Scientist: The target is a GntR family transcriptional regulator from Spirochaetota, possibly just one domain of it.

Target sequence: MYSTSIRSKITFSLDPVSGVPFYRQIIQQVERAILAKHLVPGDRLPTIRSLAIELKINPNTIAKAYSELELRGLVITQVGSGTYISDKEVDLKETERQKRIEECIGRFFKEMEALGIRTKQDLIELIQQFKEE

Starting minibinder: SNGESGGDSAYDAFMMALMRFVISLRAATRRAYSYAKRNGGVSKEVREILKELLELLDRFFEDDGMELEDFLEMLIDILERLAEAS

Structure prediction before any mutation:
Amino acid sequence: MYSTSIRSKITFSLDPVSGVPFYRQIIQQVERAILAKHLVPGDRLPTIRSLAIELKINPNTIAKAYSELELRGLVITQVGSGTYISDKEVDLKETERQKRIEECIGRFFKEMEALGIRTKQDLIELIQQFKEE
Amino acid sequence: SNGESGGDSAYDAFMMALMRFVISLRAATRRAYSYAKRNGGVSKEVREILKELLELLDRFFEDDGMELEDFLEMLIDILERLAEAS
């Protein structure tokens, strides 16, 4: 349960021949673990980079899954701390998800403007800087 | 300054923000394309660009092998065409 066993709270098992994209398999496994109470509010998910290394898959896939879980209200990302299972009851109605989606679009454009990112080359260069870490 | 591995939190935050945007764009595009199919007031050019955009976004999520840089380059090119057409 402590730091030495964090990654054992949930074990991901990916099926490359099922026809289901890996990111959806990850979402489904987190959802099932929450419903079964194997993951409870406040539990921490592995970092995107560490899980991608463990599963030997593209970090994009983990990021897609975690971001969808966050949009559904099942996890919360705290900058500097990580991604955690939400302690709030989540309304899974499509209307609430749509409202969160529209808020994300507006916020993203404001963030890009504040960073001075105005061209596709600016964005590509930023992504390349993170990959070279 | 020491070689600490403090970059994981910043990387995760950036990737999460970017993917939230891509997921949200996909949902908004699906809605826009559905509307465009039902509304004769939307130009055929815009409707076709929305279709291309939706297909790229669906492919990115369904194809685990698409590289992020390649996807973003194609995405930006389509968005520029959409802006010019509308």

Colleague: All structures and binding effects here are computed predictions, and only experiments could confirm them.

Scientist: What does the first round, E67→Y in a binder loop, do?

Colleague: It ranks about the same, so the starting design remains the running best. The glutamate only grazes the target's N58, and the tyrosine only grazes its N60. Neither side chain has much hold on the target in this pose.

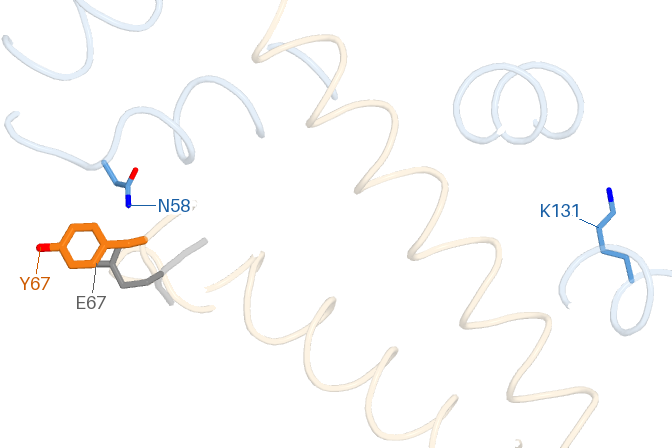
E67→Y beside target N58 and K131, with the old side chain gray, the new one orange and target residues blue. Throughout, dashed lines are the polar contacts of just the one model drawn; the discussion ignores those that don't recur across predictions.

Scientist: And A27→E, in the binder's first helix?

Colleague: That is predicted to boost binding, and it becomes the running best. Alanine hardly reaches the target's I101. Glutamate rests against it and forms a salt bridge with the target's R97. The longer side chain probably suits both neighbors, offering carbons to the isoleucine and a negative tip to the arginine.

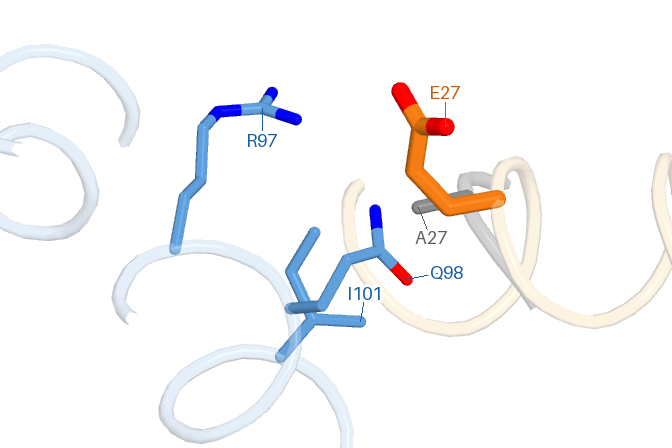
A27→E with target R97, Q98 and I101.

Scientist: What about F14→Y on the same helix?

Colleague: The ranking is essentially unchanged, and the edit is not kept. Phenylalanine lies against a hydrophobic patch of the target formed by M112, L123, L126, I127 and F130. Tyrosine retains only F130. The contacts don't explain why that loss costs so little.

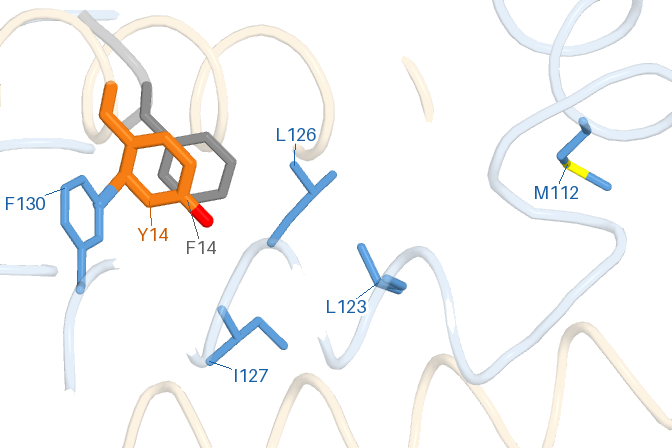
F14→Y with target M112, L123, L126, I127 and F130.

Scientist: How does F61→L fare in the binder's second helix?

Colleague: It is expected to be a much weaker binder, so F61 stays. The ring sits against the target's Y23 and K64. Leucine keeps K64 and adds a backbone hydrogen bond to it, but loses Y23, while the binder's F60 stops packing against K64. An aromatic ring may be needed to reach the tyrosine and support its own neighbor.

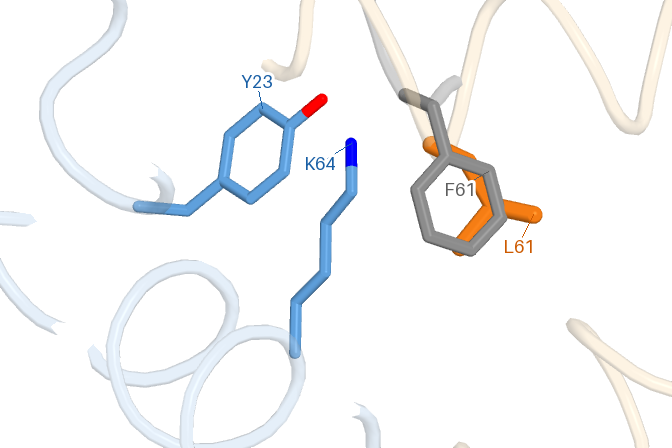
F61→L with target Y23 and K64.

Scientist: Back on the first helix, what happens with R26→V?

Colleague: The calculation disfavors it, and it is dropped. Arginine only brushes the target's Y23, and valine has no lasting contact. Elsewhere, the binder's M16, R31 and E69 lose contacts with target I48, Q98 and K131, respectively. The cost may be indirect, since valine's branched side chain is less suited to a helix.

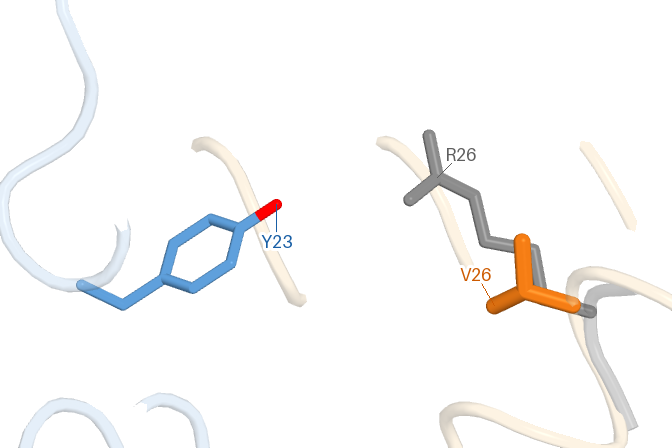
R26→V with target Y23.

Scientist: Suppose the charge near the binder's N-terminus is reversed, with E4→K.

Colleague: Predicted binding holds about level, and the running best stands. Glutamate forms a salt bridge with the target's R44, whereas lysine finds no stable partner. That charge pair, on a probably flexible loop, seems to contribute little.

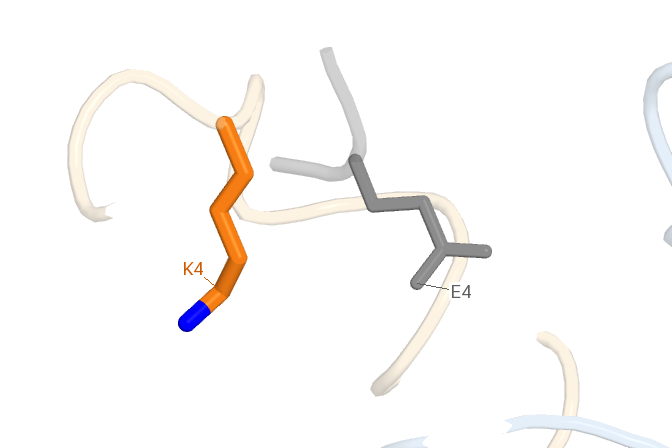
E4→K, with the old binder laid onto the new pose and no target residue near enough to draw.

Scientist: What comes of M16→A in the first helix?

Colleague: It ranks far worse and is discarded. Methionine nestles among the target's I48, Y66, S67, E70 and T77, with a backbone hydrogen bond to S67. With alanine, the calculation cannot place the binder reliably. That suggests the long, flexible side chain is an anchor that a methyl group cannot replace.

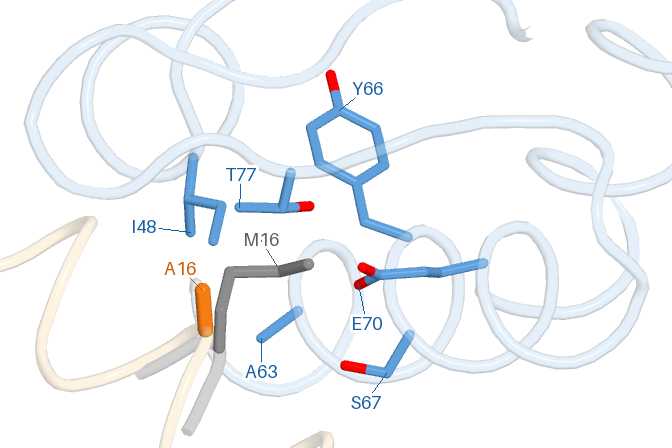
M16→A with target I48, A63, Y66, S67, E70 and T77.

Scientist: And D12→N together with M15→Q?

Colleague: The pair is strongly disfavored by the calculation, so neither is kept. Binder D12 lies against target T47 and I48 and hydrogen bonds to the I48 backbone, while binder M15 covers target N60 and A63. After the edits, no dependable pose emerges. Removing the charge or making the methionine site polar could each hurt, but this round cannot separate them.

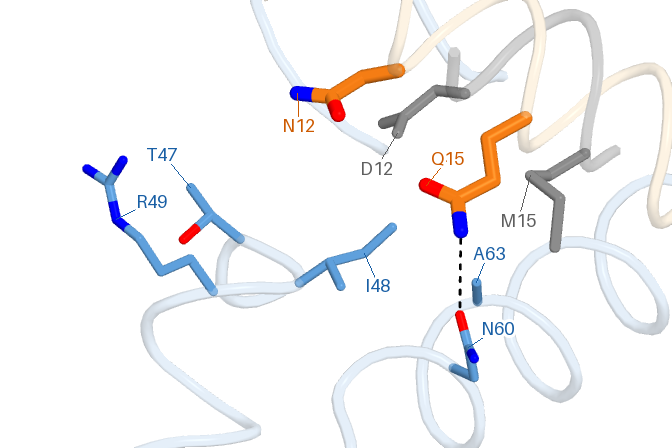
D12→N and M15→Q with target T47, I48, R49, N60 and A63.

Scientist: How about F14→L in the binder?

Colleague: No clear change in binding is predicted, and phenylalanine stays. Leucine still meets the target's M112, L126 and F130, though it gives up L123 and I127. Taken with the tyrosine result, this suggests the patch tolerates several bulky side chains.

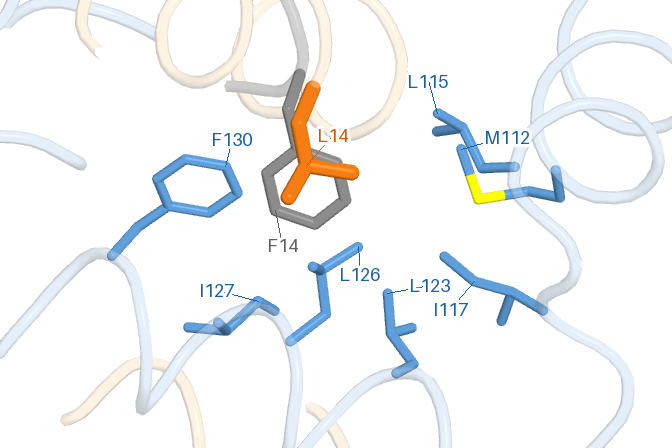
F14→L with target M112, L115, I117, L123, L126, I127 and F130.

Scientist: What does F60→Q do in the second helix?

Colleague: It is predicted to diminish binding and is not carried forward. The backbone hydrogen bond to the target's K64 survives, but the packing against that lysine disappears. Lysine has a long hydrocarbon stem, which a nonpolar ring probably covers better than glutamine can.

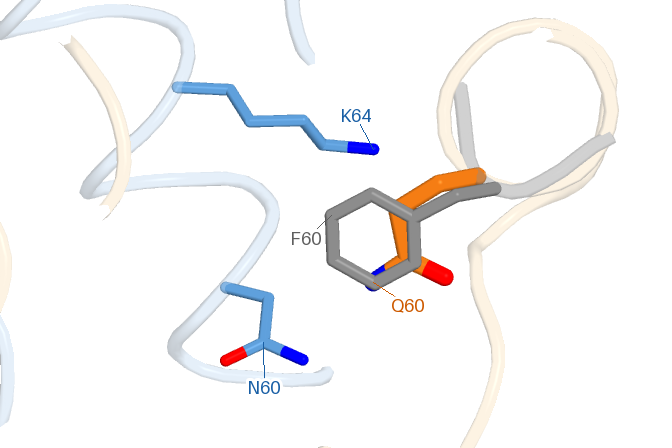
F60→Q with target N60 and K64.

Scientist: And A28→V, in the first helix?

Colleague: This version is expected to be a stronger binder and takes over as the running best. Alanine scarcely meets the target's I105, while valine packs against it. The extra methyl groups plausibly close a small hydrophobic gap.

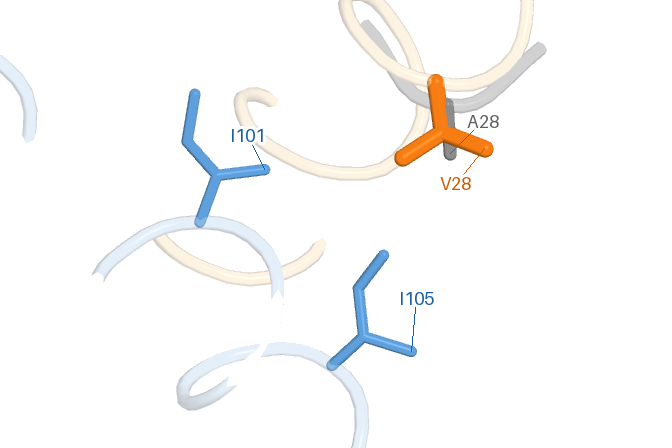
A28→V with target I101 and I105.

Scientist: What is the outcome for M16→K in the binder?

Colleague: It ranks worse, so methionine remains. Lysine keeps the contact with target I48 and the backbone hydrogen bond to S67, and adds hydrogen bonds to target T77 and T83. However, it loses the packing against Y66, S67 and E70. Its length may preserve a pose where alanine could not, but the polar bonds apparently don't repay the lost nonpolar fit.

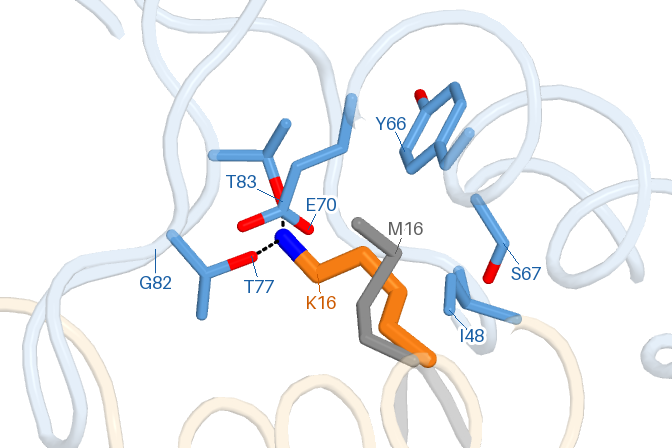
M16→K with target I48, Y66, S67, E70, T77 and T83, the old binder laid onto the new pose.

Scientist: What about F60→Y on the binder?

Colleague: The calculation disfavors it, and F60 is retained. Tyrosine keeps both the packing and the backbone hydrogen bond with target K64, so its own contacts don't explain the decline. Nearby, binder M19 loses target N60, binder L68 picks it up, and binder D64 loses a hydrogen bond to target T61. Since glutamine also falls short, this spot may dislike polar groups.

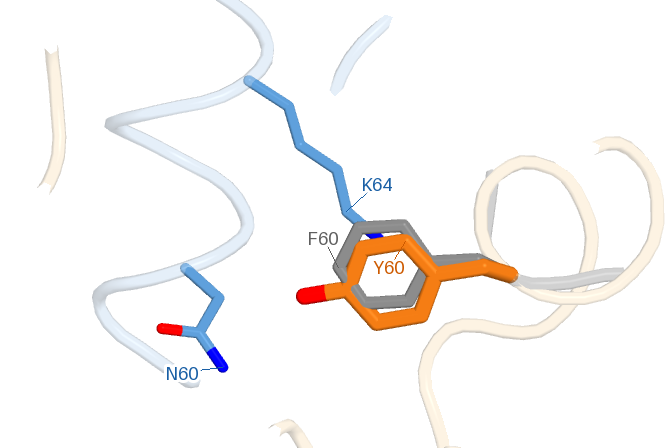
F60→Y with target N60 and K64.

Scientist: How does A17→P turn out, within the first helix?

Colleague: It ranks better, giving a new running best. Alanine makes only glancing contact with the target's F108 and E111, whereas proline fits against E111 and M112. Contacts shift along the helix too: binder G7, D8 and F14 gain target R49, T47 and I117, respectively, while binder M15 and M19 lose N60 and binder F21 loses F109. Proline usually disrupts helices, but here it may reseat this one favorably.

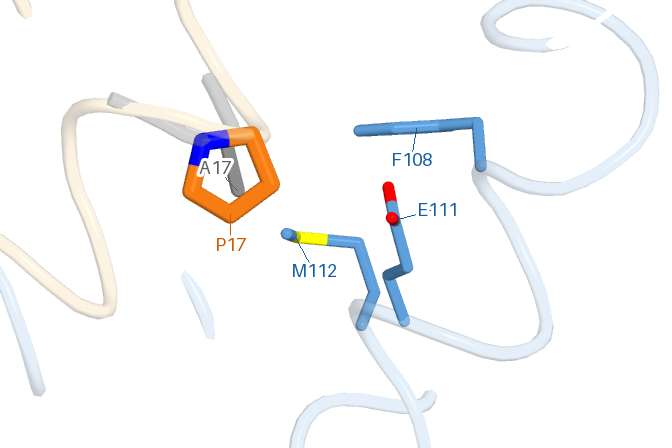
A17→P with target F108, E111 and M112.

Scientist: And G7→R in the first helix, combined with E69→D in the third?

Colleague: Together they are predicted to boost binding, and both enter the running best. Arginine keeps glycine's backbone hydrogen bond to target R49, and adds packing against target F130 and E133 and a salt bridge with E133. Aspartate keeps glutamate's hydrogen bond to target Q128 and salt bridge with K131, but the shorter side chain no longer packs against I127 or K131. The binder's E73 also gains contact with target I124. Neither edit appears alone, so the credit cannot be divided.

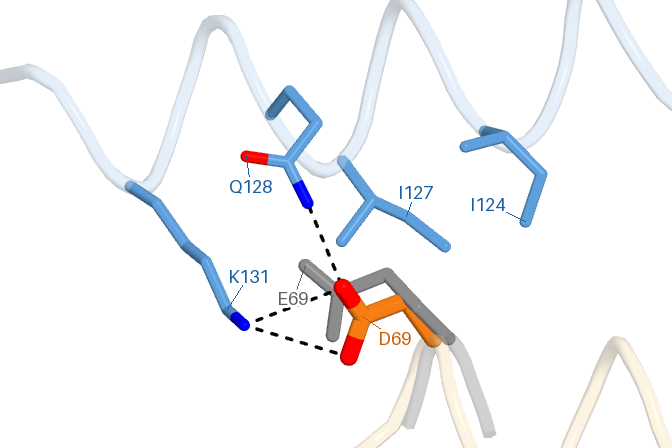
E69→D with target I124, I127, Q128 and K131.

Scientist: What happens with E67→I in the binder's loop?

Colleague: A much weaker binder is expected, and the edit is dropped. In the running best, E67 now forms a salt bridge with target K131. Isoleucine cannot, and merely skims target N60. The binder's R7 also loses its contacts with target F130 and E133. The earlier tyrosine replaced a glutamate that lacked this bridge, which may be why it made little difference.

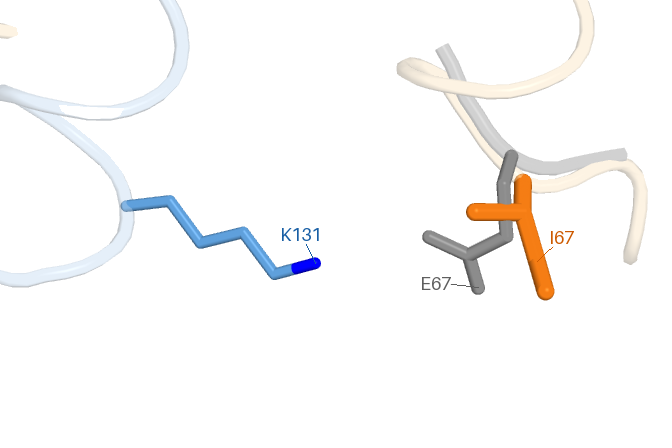
E67→I with target K131.

Scientist: Which design comes out best overall?

Colleague: The one carrying G7→R, A17→P, A27→E, A28→V and E69→D. It ranks far better than the start, and its interface is predicted with confidence.

Final sequence: SNGESGRDSAYDAFMMPLMRFVISLREVTRRAYSYAKRNGGVSKEVREILKELLELLDRFFEDDGMELDDFLEMLIDILERLAEAS

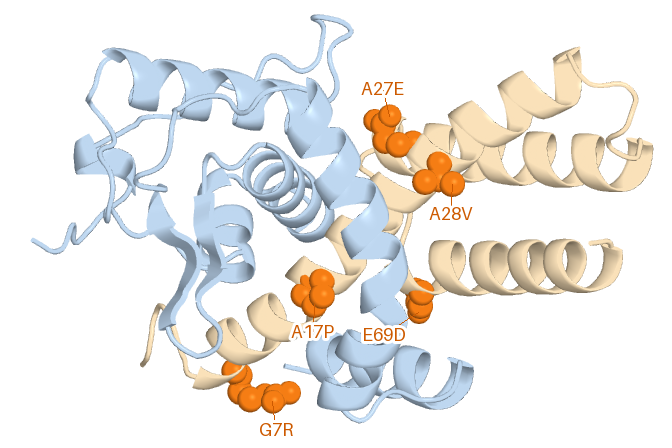
The whole final complex, with the target pale blue, the binder pale orange and the side chains that differ from the start as orange spheres.

Scientist: So what does this target want from a binder?

Colleague: The predictions favor a first helix with a long nonpolar side chain at binder position 16, reaching target I48, Y66 and S67, backed by binder D12 and M15, which are only assessed as a pair. Binder position 14 accepts several bulky residues near target F130. Proline at 17 suits target E111 and M112, and valine at 28 is favored near target I105, although that contact is not evident in the final model. On the second helix, phenylalanine is preferred at both 60 and 61, around target K64 and Y23.

Around those contacts, the calculation favors matched charges: binder E27 with target R97, binder E67 with target K131, and the joint combination of binder R7 and D69 with target E133 and K131. It argues against shrinking or charging binder position 16, adding polar groups at 60, trading the ring at 61 for leucine, placing valine at 26, or removing the acid at 67 once it has a partner.